# Designing a minibinder against a DJ-1/PfpI family protein

The target is a DJ-1/PfpI family protein, or possibly one domain of it, from an Anaerolineales bacterium.

Target sequence: MSHNKQMTLPDILILVAPHFEEKAVVYCLSTLRQQGLLVSLVSITPGKVQSRRGMSLCPDASLSEMEDLLATAPADKHQLVLLAGGADCAATILADPRTHYLVQRVLQRGGWLATMAETYELVRETGLLHADWLDRFLRQGSGVETAVFVQQIVDCMAAI

Starting binder sequence: MSFFKELYELMLEAGYSKEMTEIFIKEQFEFLKKEKGKEDFDLEKKKRFFKKEINYLKEKIKQ

Here is the predicted structure of the unmutated complex.
């Protein structure tokens, strides 16, 4: 449930599933919100989601709730979808057809897809990225610190 | 290929809409059409993705 009782259209959607890397996700969420961006934590399933090391978080929305909200989004609303790592979390996110539908809608509107470290190869094999959208794909490279990656996301959103 | 028919049927049974199902199947078909044969394309990894996806959908149906 959001701070106000109405959900607003987020600038950034952070997708999580069970076994998400909590340190990186919380850092991204906190830092991006400090920059003034509207960031929603979105889970594959309704209810609480447990991280890789046992932290339980209440997401802001489920995929289904976010799908309903985004159906009303203006055609010029540019958003970024961030797929949380690690590998088990990312694999679960990418297995759900709703993820593909959501990401396609965001990319078609001129938005972005971003992936946390070690998840790029999983994204490639799922068929999610078209060649037409490769220039709007932001991956956290191997060895790139989370803080550096979050600044890349901030710079990306400023250029939209 | 046989994976597409099975995926389509399982998605509908799992409760995904016809629209979402058709978009997902089209995405997968177009990906294979474009990428099959390229140097960095790994067909065996793609087959494993389809098998995992089928199992994911079957587990969702059980719920």
């Amino acid at each position: 449930m959001s701070h106000n009782k109405q959900m607003t259209l987020p600038d950034i959607l952070i997708l999580v599933a069970p076994h998400f890397e909590e340190k990186a996700v919380v850092y991204c969420l906190s830092t991006l919100r400090q920059q003034g961006l509207l960031v929603s934590l979105v889970s594959i399933t309704p209810g609480k989601v447990q991280s890789r090391r046992g932290m339980s978080l209440c997401p802001d929305a489920s995929l289904s709730e976010m799908e309903d909200l985004l159906a009303t989004a203006p055609a010029d609303k540019h958003q970024l979808v961030l797929l949380a790592g690690g590998a088990d979390c990312a694999a679960t996110i990418l297995a759900d057809p709703r993820t593909h539908y959501l990401v396609q809608r965001v990319l078609q509107r001129g938005g972005w897809l971003a992936t946390m470290a070690e998840t790029y190869e999983l994204v490639r094999e799922t068929g999610l990225l078209h060649a037409d959208w490769l220039d709007r794909f932001l991956r956290q490279g191997s060895g790139v610190e989370t803080a550096v990656f979050v600044q890349q996301i901030v710079d990306c959103m400023a250029a939209i | 290929m046989s994976f597409f028919k099975e995926l389509y049927e399982l998605m509908l049974e799992a409760g995904y809409s016809k629209e979402m199902t058709e978009i997902f199947i089209k995405e997968q078909f177009e990906f294979l059409k474009k990428e099959k044969g390229k140097e960095d394309f790994d067909l065996e990894k793609k087959k494993r993705f389809f098998k995992k996806e089928i199992n994911y959908l079957k587990e969702k149906i059980k719920q």

All structures here are models, and every effect on binding is a prediction that no experiment has tested.

## Helix 2 and the near end of helix 3

What happens when the binder's F31, a helix 2 residue resting against the target's G127, undergoes the mutation F31->I? The variant is far inferior by the score to the starting design, which remains the incumbent. The model can no longer place the binder with confidence, so there are no new contacts to read. Glycine leaves its backbone exposed, and a flat ring may cover that surface better than a branched side chain.

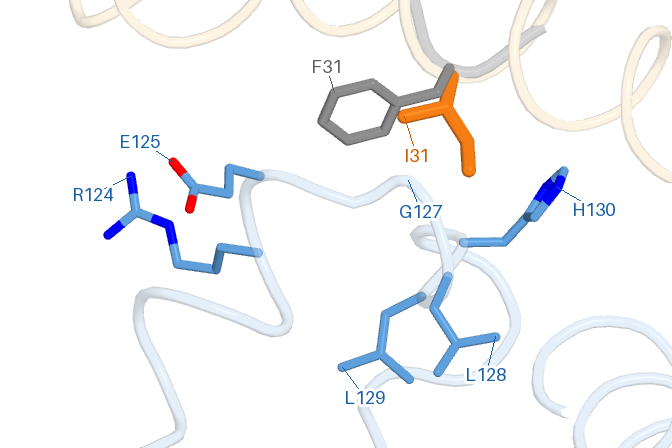
F31->I laid onto the earlier pose near the target's E125, G127 and H130, with the old side chain gray, the new one orange and target residues blue. In every panel, a dashed line is a polar contact in that particular model; the description keeps to bonds found in a majority of the models.

The binder's M20, also in helix 2, lies against the target's R98 and Y101, so how does M20->Q fare? By the score it is greatly inferior, and no reliable binding arrangement emerges. Glutamine has about the reach of methionine but ends in a polar amide, which probably suits the ring of Y101 and the hydrocarbon stem of R98 less well.

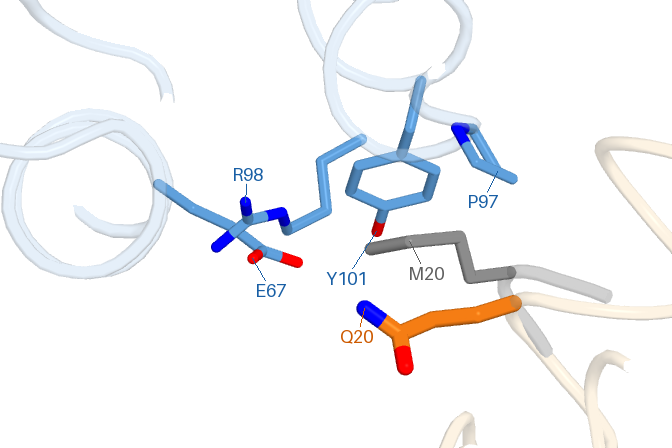
M20->Q superimposed on the earlier pose, beside the target's P97, R98 and Y101.

Can leucine serve at both binder positions, with M20->L beside the target's R98 and Y101 and F31->L beside its G127? This variant is also far inferior by the score, and its placement is uncertain. Both sites stay hydrophobic, which suggests that shape matters too, though either mutation could be responsible.

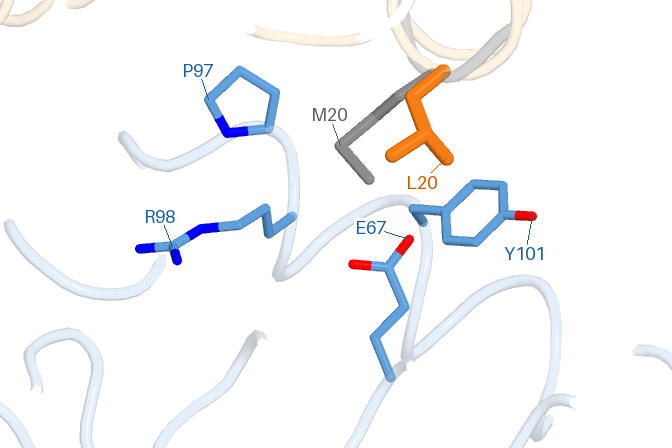
M20->L, one mutation of the pair, laid onto the earlier pose near the target's P97, R98 and Y101.

What about K45->A, which shortens a lysine in the binder's helix 3 that only grazes the target's E125? The variant proves far inferior by the score, again without a dependable pose. So faint a contact does not explain the result. Losing a positive charge near E125 might matter, or the starting pose may simply be easy to upset.

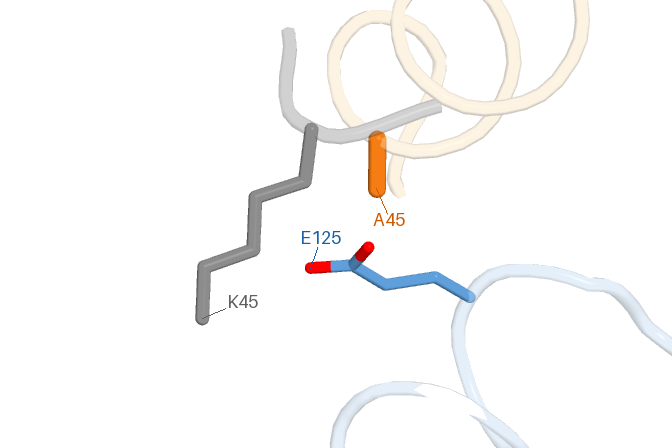
K45->A and the target's E125.

Back in helix 2, the binder's I23 leans on the target's Y101, so what does I23->F do? It is superior by the score and becomes the incumbent. The phenylalanine keeps Y101 and extends to the target's H100 and Q104. The binder's M20 also gains contact with the target's P97, while its E27 loses a hydrogen bond to Q104. The broader ring probably fills a surface that isoleucine only partly covers.

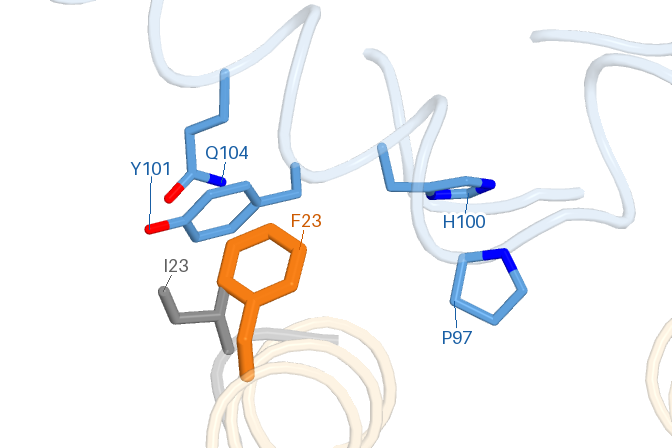
I23->F among the target's P97, H100, Y101 and Q104.

## Helix 1 and the length of helix 3

How does the design respond to M11->L, where the binder's helix 1 meets the target's P97, together with E53->N, where helix 3 meets the target's A95? The pair is far superior by the score, and the new incumbent carries both mutations along with F23.

L11 still touches P97, while N53 reaches the target's A91 as well as A95. The whole binder shifts: its F49 gains the target's A91, its F31 gains T126, and its E27 recovers the hydrogen bond to Q104. In exchange, the binder's K45 leaves the target's E125, and its Y56 gives up both A95 and a hydrogen bond to D96. Removing a charge beside a small nonpolar residue may let helix 3 settle better, but leucine could also contribute, and neither mutation is tried alone.

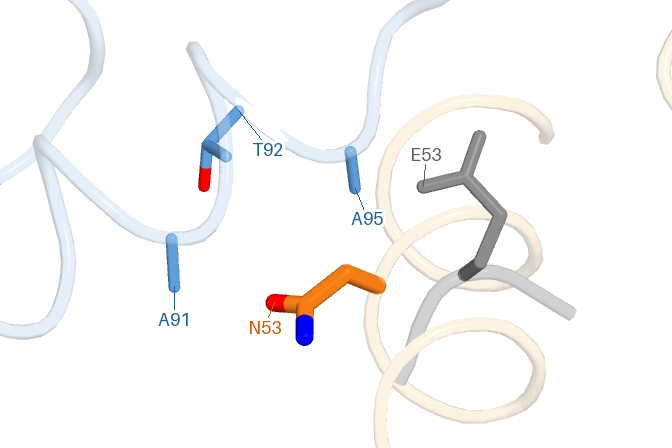
E53->N near the target's A91, T92 and A95, with the old binder laid onto the new pose.

Near the binder's C-terminus, I61 only brushes the target's I44, P46, D96 and R98, so what comes of I61->Y? The score is essentially unchanged, and the incumbent stays. Tyrosine lies against the target's P46 and R98 and hydrogen-bonds to R98 and the backbone of I44, while the binder's Y56 picks up the target's P18. These additions may be too exposed to count for much, since polar groups at an edge can bond to water equally well.

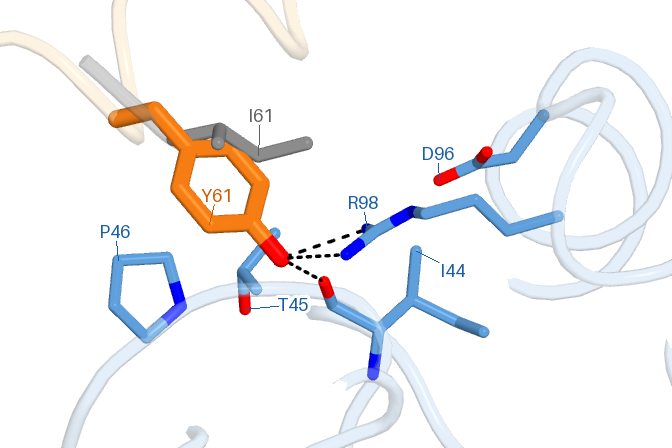
I61->Y with the target's I44, P46, D96 and R98.

Does K60->L matter, given that this binder lysine in helix 3 rests on the target's T45? The variant is level with the incumbent by the score and is not kept. Leucine holds T45 and adds the target's P18. Lysine's hydrocarbon stem may already supply what this peripheral site needs.

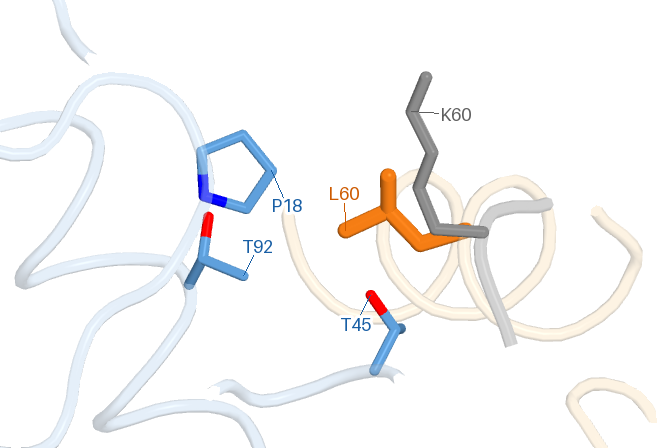
K60->L beside the target's P18, T45 and T92.

What follows from F49->E and Y56->K in the binder's helix 3, where F49 covers the target's A91, A95, L122 and T126, and Y56 touches its T92? By the score, the result is far inferior. E49 makes no lasting contact with the target, and K56 only skims T92. The binder's E19 gains a hydrogen bond to the target's Y101, but its E27 loses the bond to Q104, its F50 leaves A95 and its N53 leaves A91. A carboxylate is a poor match for the largely nonpolar patch under position 49, although the two mutations cannot be separated here.

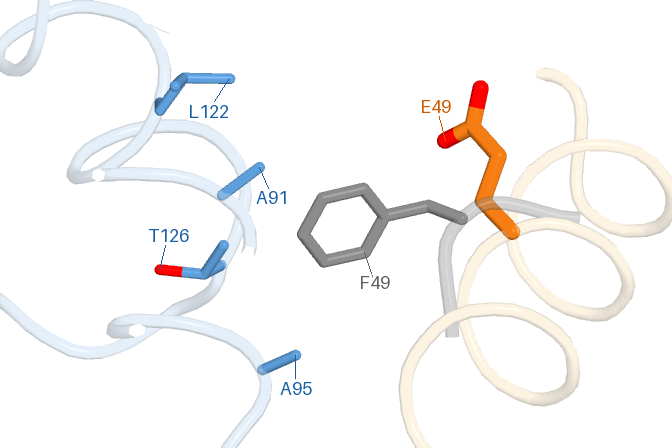
F49->E, one mutation of the pair, with the target's A91, A95, L122 and T126.

## The flanks of the interface and the binder's first loop

The binder's F31 now spans the target's E125, T126 and G127, and its I61 still skims I44, P46, D96 and R98, so how do F31->Y and I61->M perform together? The score barely distinguishes this variant from the incumbent, which is retained. Y31 keeps E125 and G127, drops T126 and hydrogen-bonds to the backbone of the target's R124. M61 makes only light contact with P46 and R98. Tyrosine likely preserves the useful ring, while position 61 again seems tolerant.

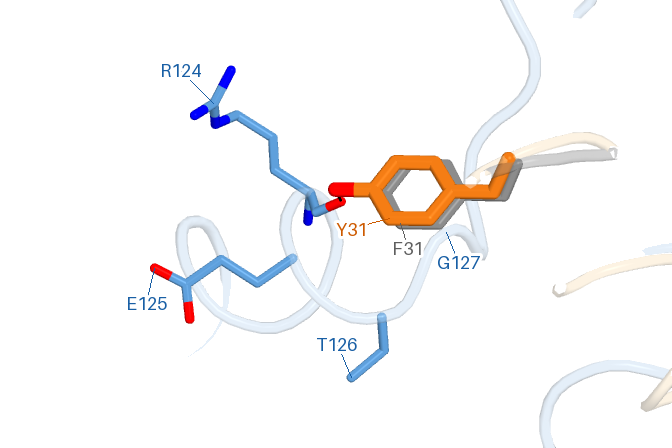
F31->Y, from the variant that also carries I61->M, beside the target's R124, E125, T126 and G127.

What is the effect of E27->S, at a binder glutamate in helix 2 that touches the target's H100 and hydrogen-bonds to both H100 and Q104? The two designs are about equal by the score, so E27 stays. Serine has no persistent target contact, while the binder's K45 forms a salt bridge with the target's E125. Either the glutamate's bonds contribute little or the new bridge offsets their loss.

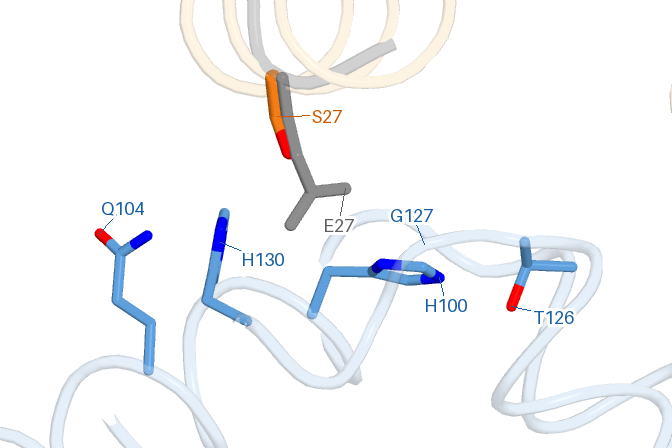
E27->S near the target's H100, Q104 and G127.

How does L57->I compare, where the binder's helix 3 sits against the target's T92, A95 and D96? It is comparable by the score and is not carried forward. Isoleucine keeps T92 and D96 but loses A95, and the binder's Y56 gains the target's P18. A hydrophobic side chain of the same size appears to be enough here.

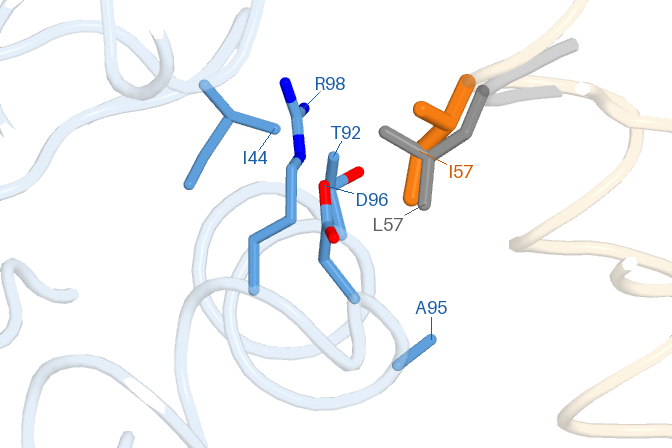
L57->I with the target's T92, A95 and D96.

The binder's loop residue Y16 hydrogen-bonds to the target's D96 and lies along D96, P97 and R98, so what does Y16->R bring? This variant is inferior by the score. Arginine forms a salt bridge with D96 and still touches P97 and R98, but it also puts a positive charge close to that of R98. Repulsion and the loss of the ring probably outweigh the bridge. A charge has to suit all its neighbors.

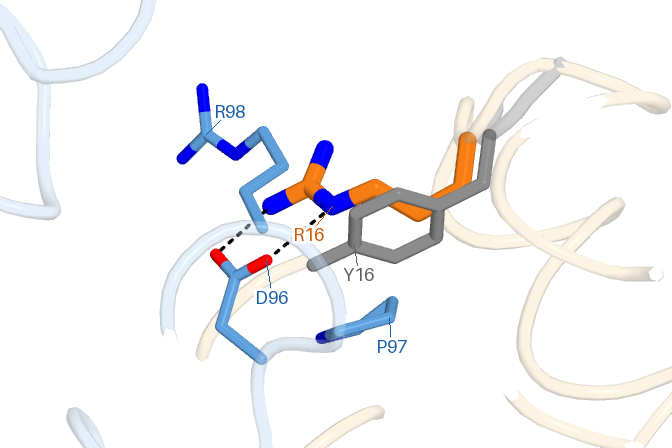
Y16->R facing the target's D96, P97 and R98.

## The hydrophobic faces of helices 2 and 3

What happens with F23->H and L57->Q, when the binder's F23 covers the target's H100, Y101 and Q104 and its L57 covers T92, A95 and D96? The variant is inferior by the score, and by a wide margin. H23 is left with a hydrogen bond to Q104, and Q57 merely grazes the target's R98. The binder's E27 loses H100 and its N53 loses A95, though its F49 gains the target's L94. Polar side chains seem unable to replace the nonpolar coverage, but the share of each mutation is unknown.

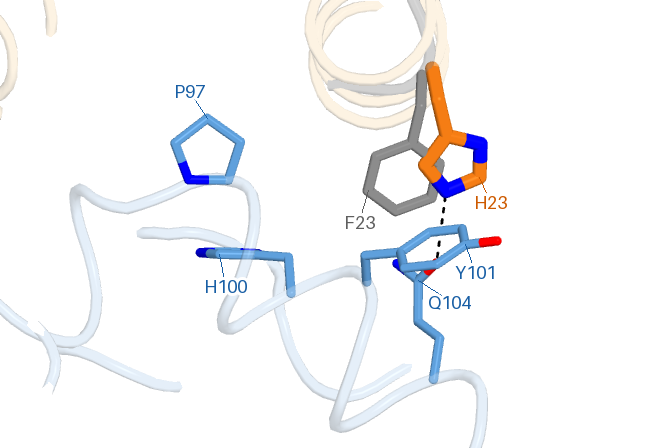
F23->H, one mutation of the pair, with the target's H100, Y101 and Q104.

And if the binder takes F23->L, at the site against the target's H100, Y101 and Q104, along with F31->R, at the site against E125, T126 and G127? The score marks this pair as inferior. L23 touches only Y101, as the original isoleucine did. R31 contacts G127 and hydrogen-bonds to its backbone, but leaves E125 and T126. Both sites lose coverage, which is consistent with a preference for rings without showing which loss matters more.

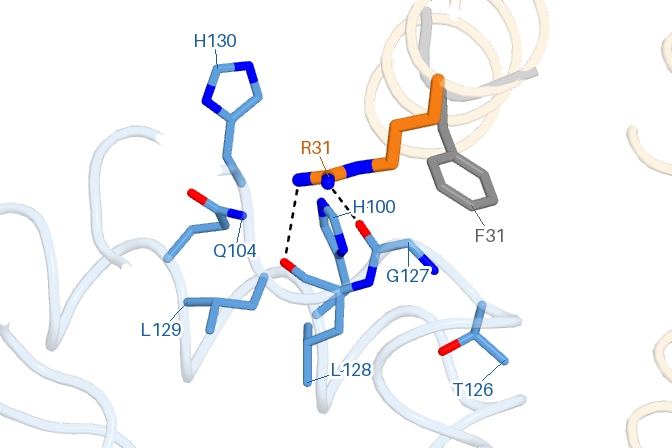
F31->R, from the variant that also carries F23->L, near the target's T126, G127 and H130.

What does F31->Y do on its own, at the binder position that meets the target's E125, T126 and G127? It roughly ties the incumbent by the score, and phenylalanine stays. Tyrosine again touches E125 and G127 and bonds to the backbone of the target's R124, and the binder's D40 gains a salt bridge with R124. The hydroxyl seems to be accommodated without net benefit, which points to the ring as the important feature.

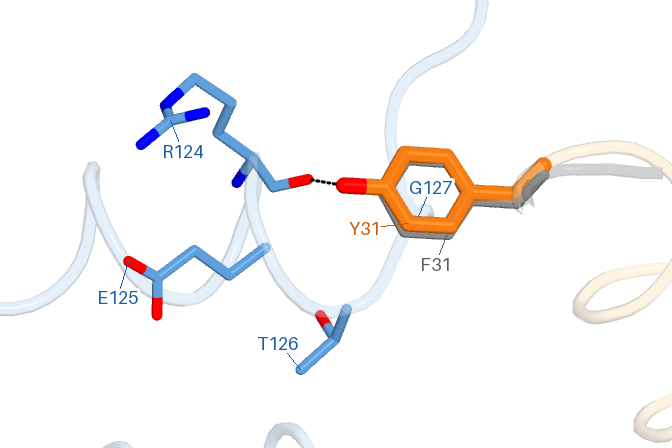
F31->Y alone, with the target's R124, E125, T126 and G127.

How do F24->V and I54->V fare, given that the binder's F24 in helix 2 contacts the target's P97 and H100, while its I54 in helix 3 just reaches A95? Together they are inferior by the score. V24 keeps P97 but loses H100, and V54 remains at the fringe of A95. The binder's E27 loses its bond to the target's Q104, and its K45 gains a salt bridge with E125. The missing ring is the likelier cause, although the smaller residue at 54 could also loosen the binder's own core.

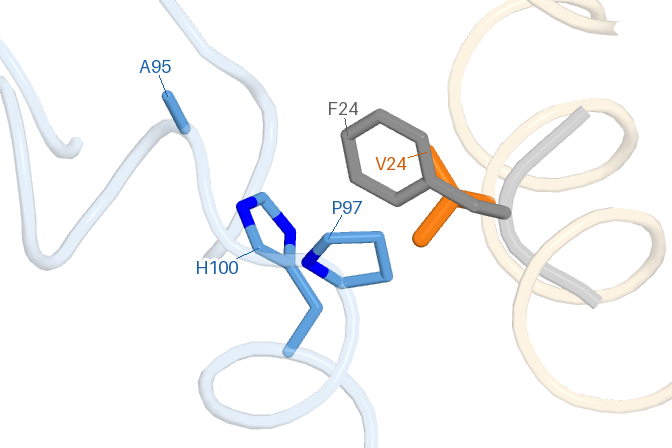
F24->V, one mutation of the pair, beside the target's A95, P97 and H100.

What about F49->I alone, in the binder position over the target's A91, A95, L122 and T126? By the score, this variant is far inferior. Isoleucine, like glutamate before it, holds no stable contact with the target. Hydrophobicity is evidently insufficient, and the patch probably requires the reach and breadth of the phenyl ring.

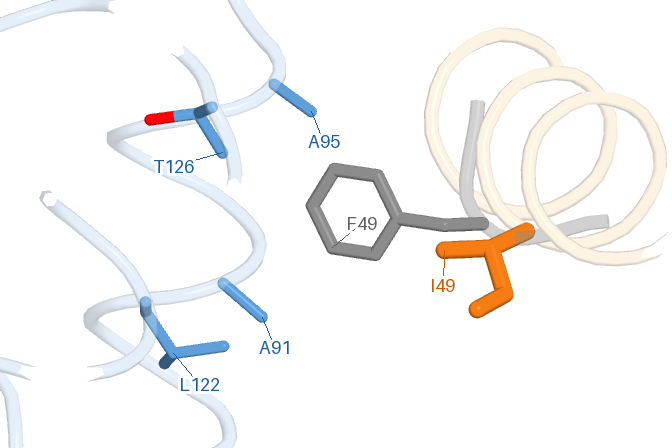
F49->I with the target's A91, A95, L122 and T126.

## The whole interface

The best design overall carries I23->F, M11->L and E53->N. It is far superior to the starting design by the score, and its interface is predicted with confidence.

Final binder sequence: MSFFKELYELLLEAGYSKEMTEFFIKEQFEFLKKEKGKEDFDLEKKKRFFKKNINYLKEKIKQ

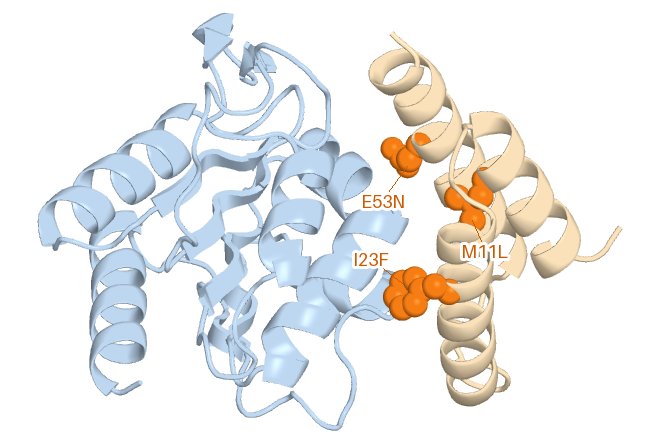
The final complex, with the target pale blue, the binder pale orange and the side chains changed by M11->L, I23->F and E53->N as orange spheres.

The predictions favor broad, mostly nonpolar coverage of this target. On the binder, that means phenylalanine at 49 over the target's A91, A95, L122 and T126, phenylalanine at 23 against H100, Y101 and Q104, and phenylalanine or tyrosine at 31 over the loop at G127. Around the target's P97 and R98, they favor keeping the binder's Y16, M20 and probably F24. The binder's L11 and N53 are favored as a pair, and either leucine or isoleucine suits position 57.

Binder positions 27, 60 and 61 tolerate the substitutions tried, and extra hydrogen bonds from 31 or 61 bring no predicted gain. The models argue against trading the interface rings for aliphatic side chains, putting polar groups into the nonpolar contacts, or placing a positive charge at binder position 16 beside the target's R98. They also advise care with the binder's K45, whose replacement unsettles the starting pose despite its slight contact.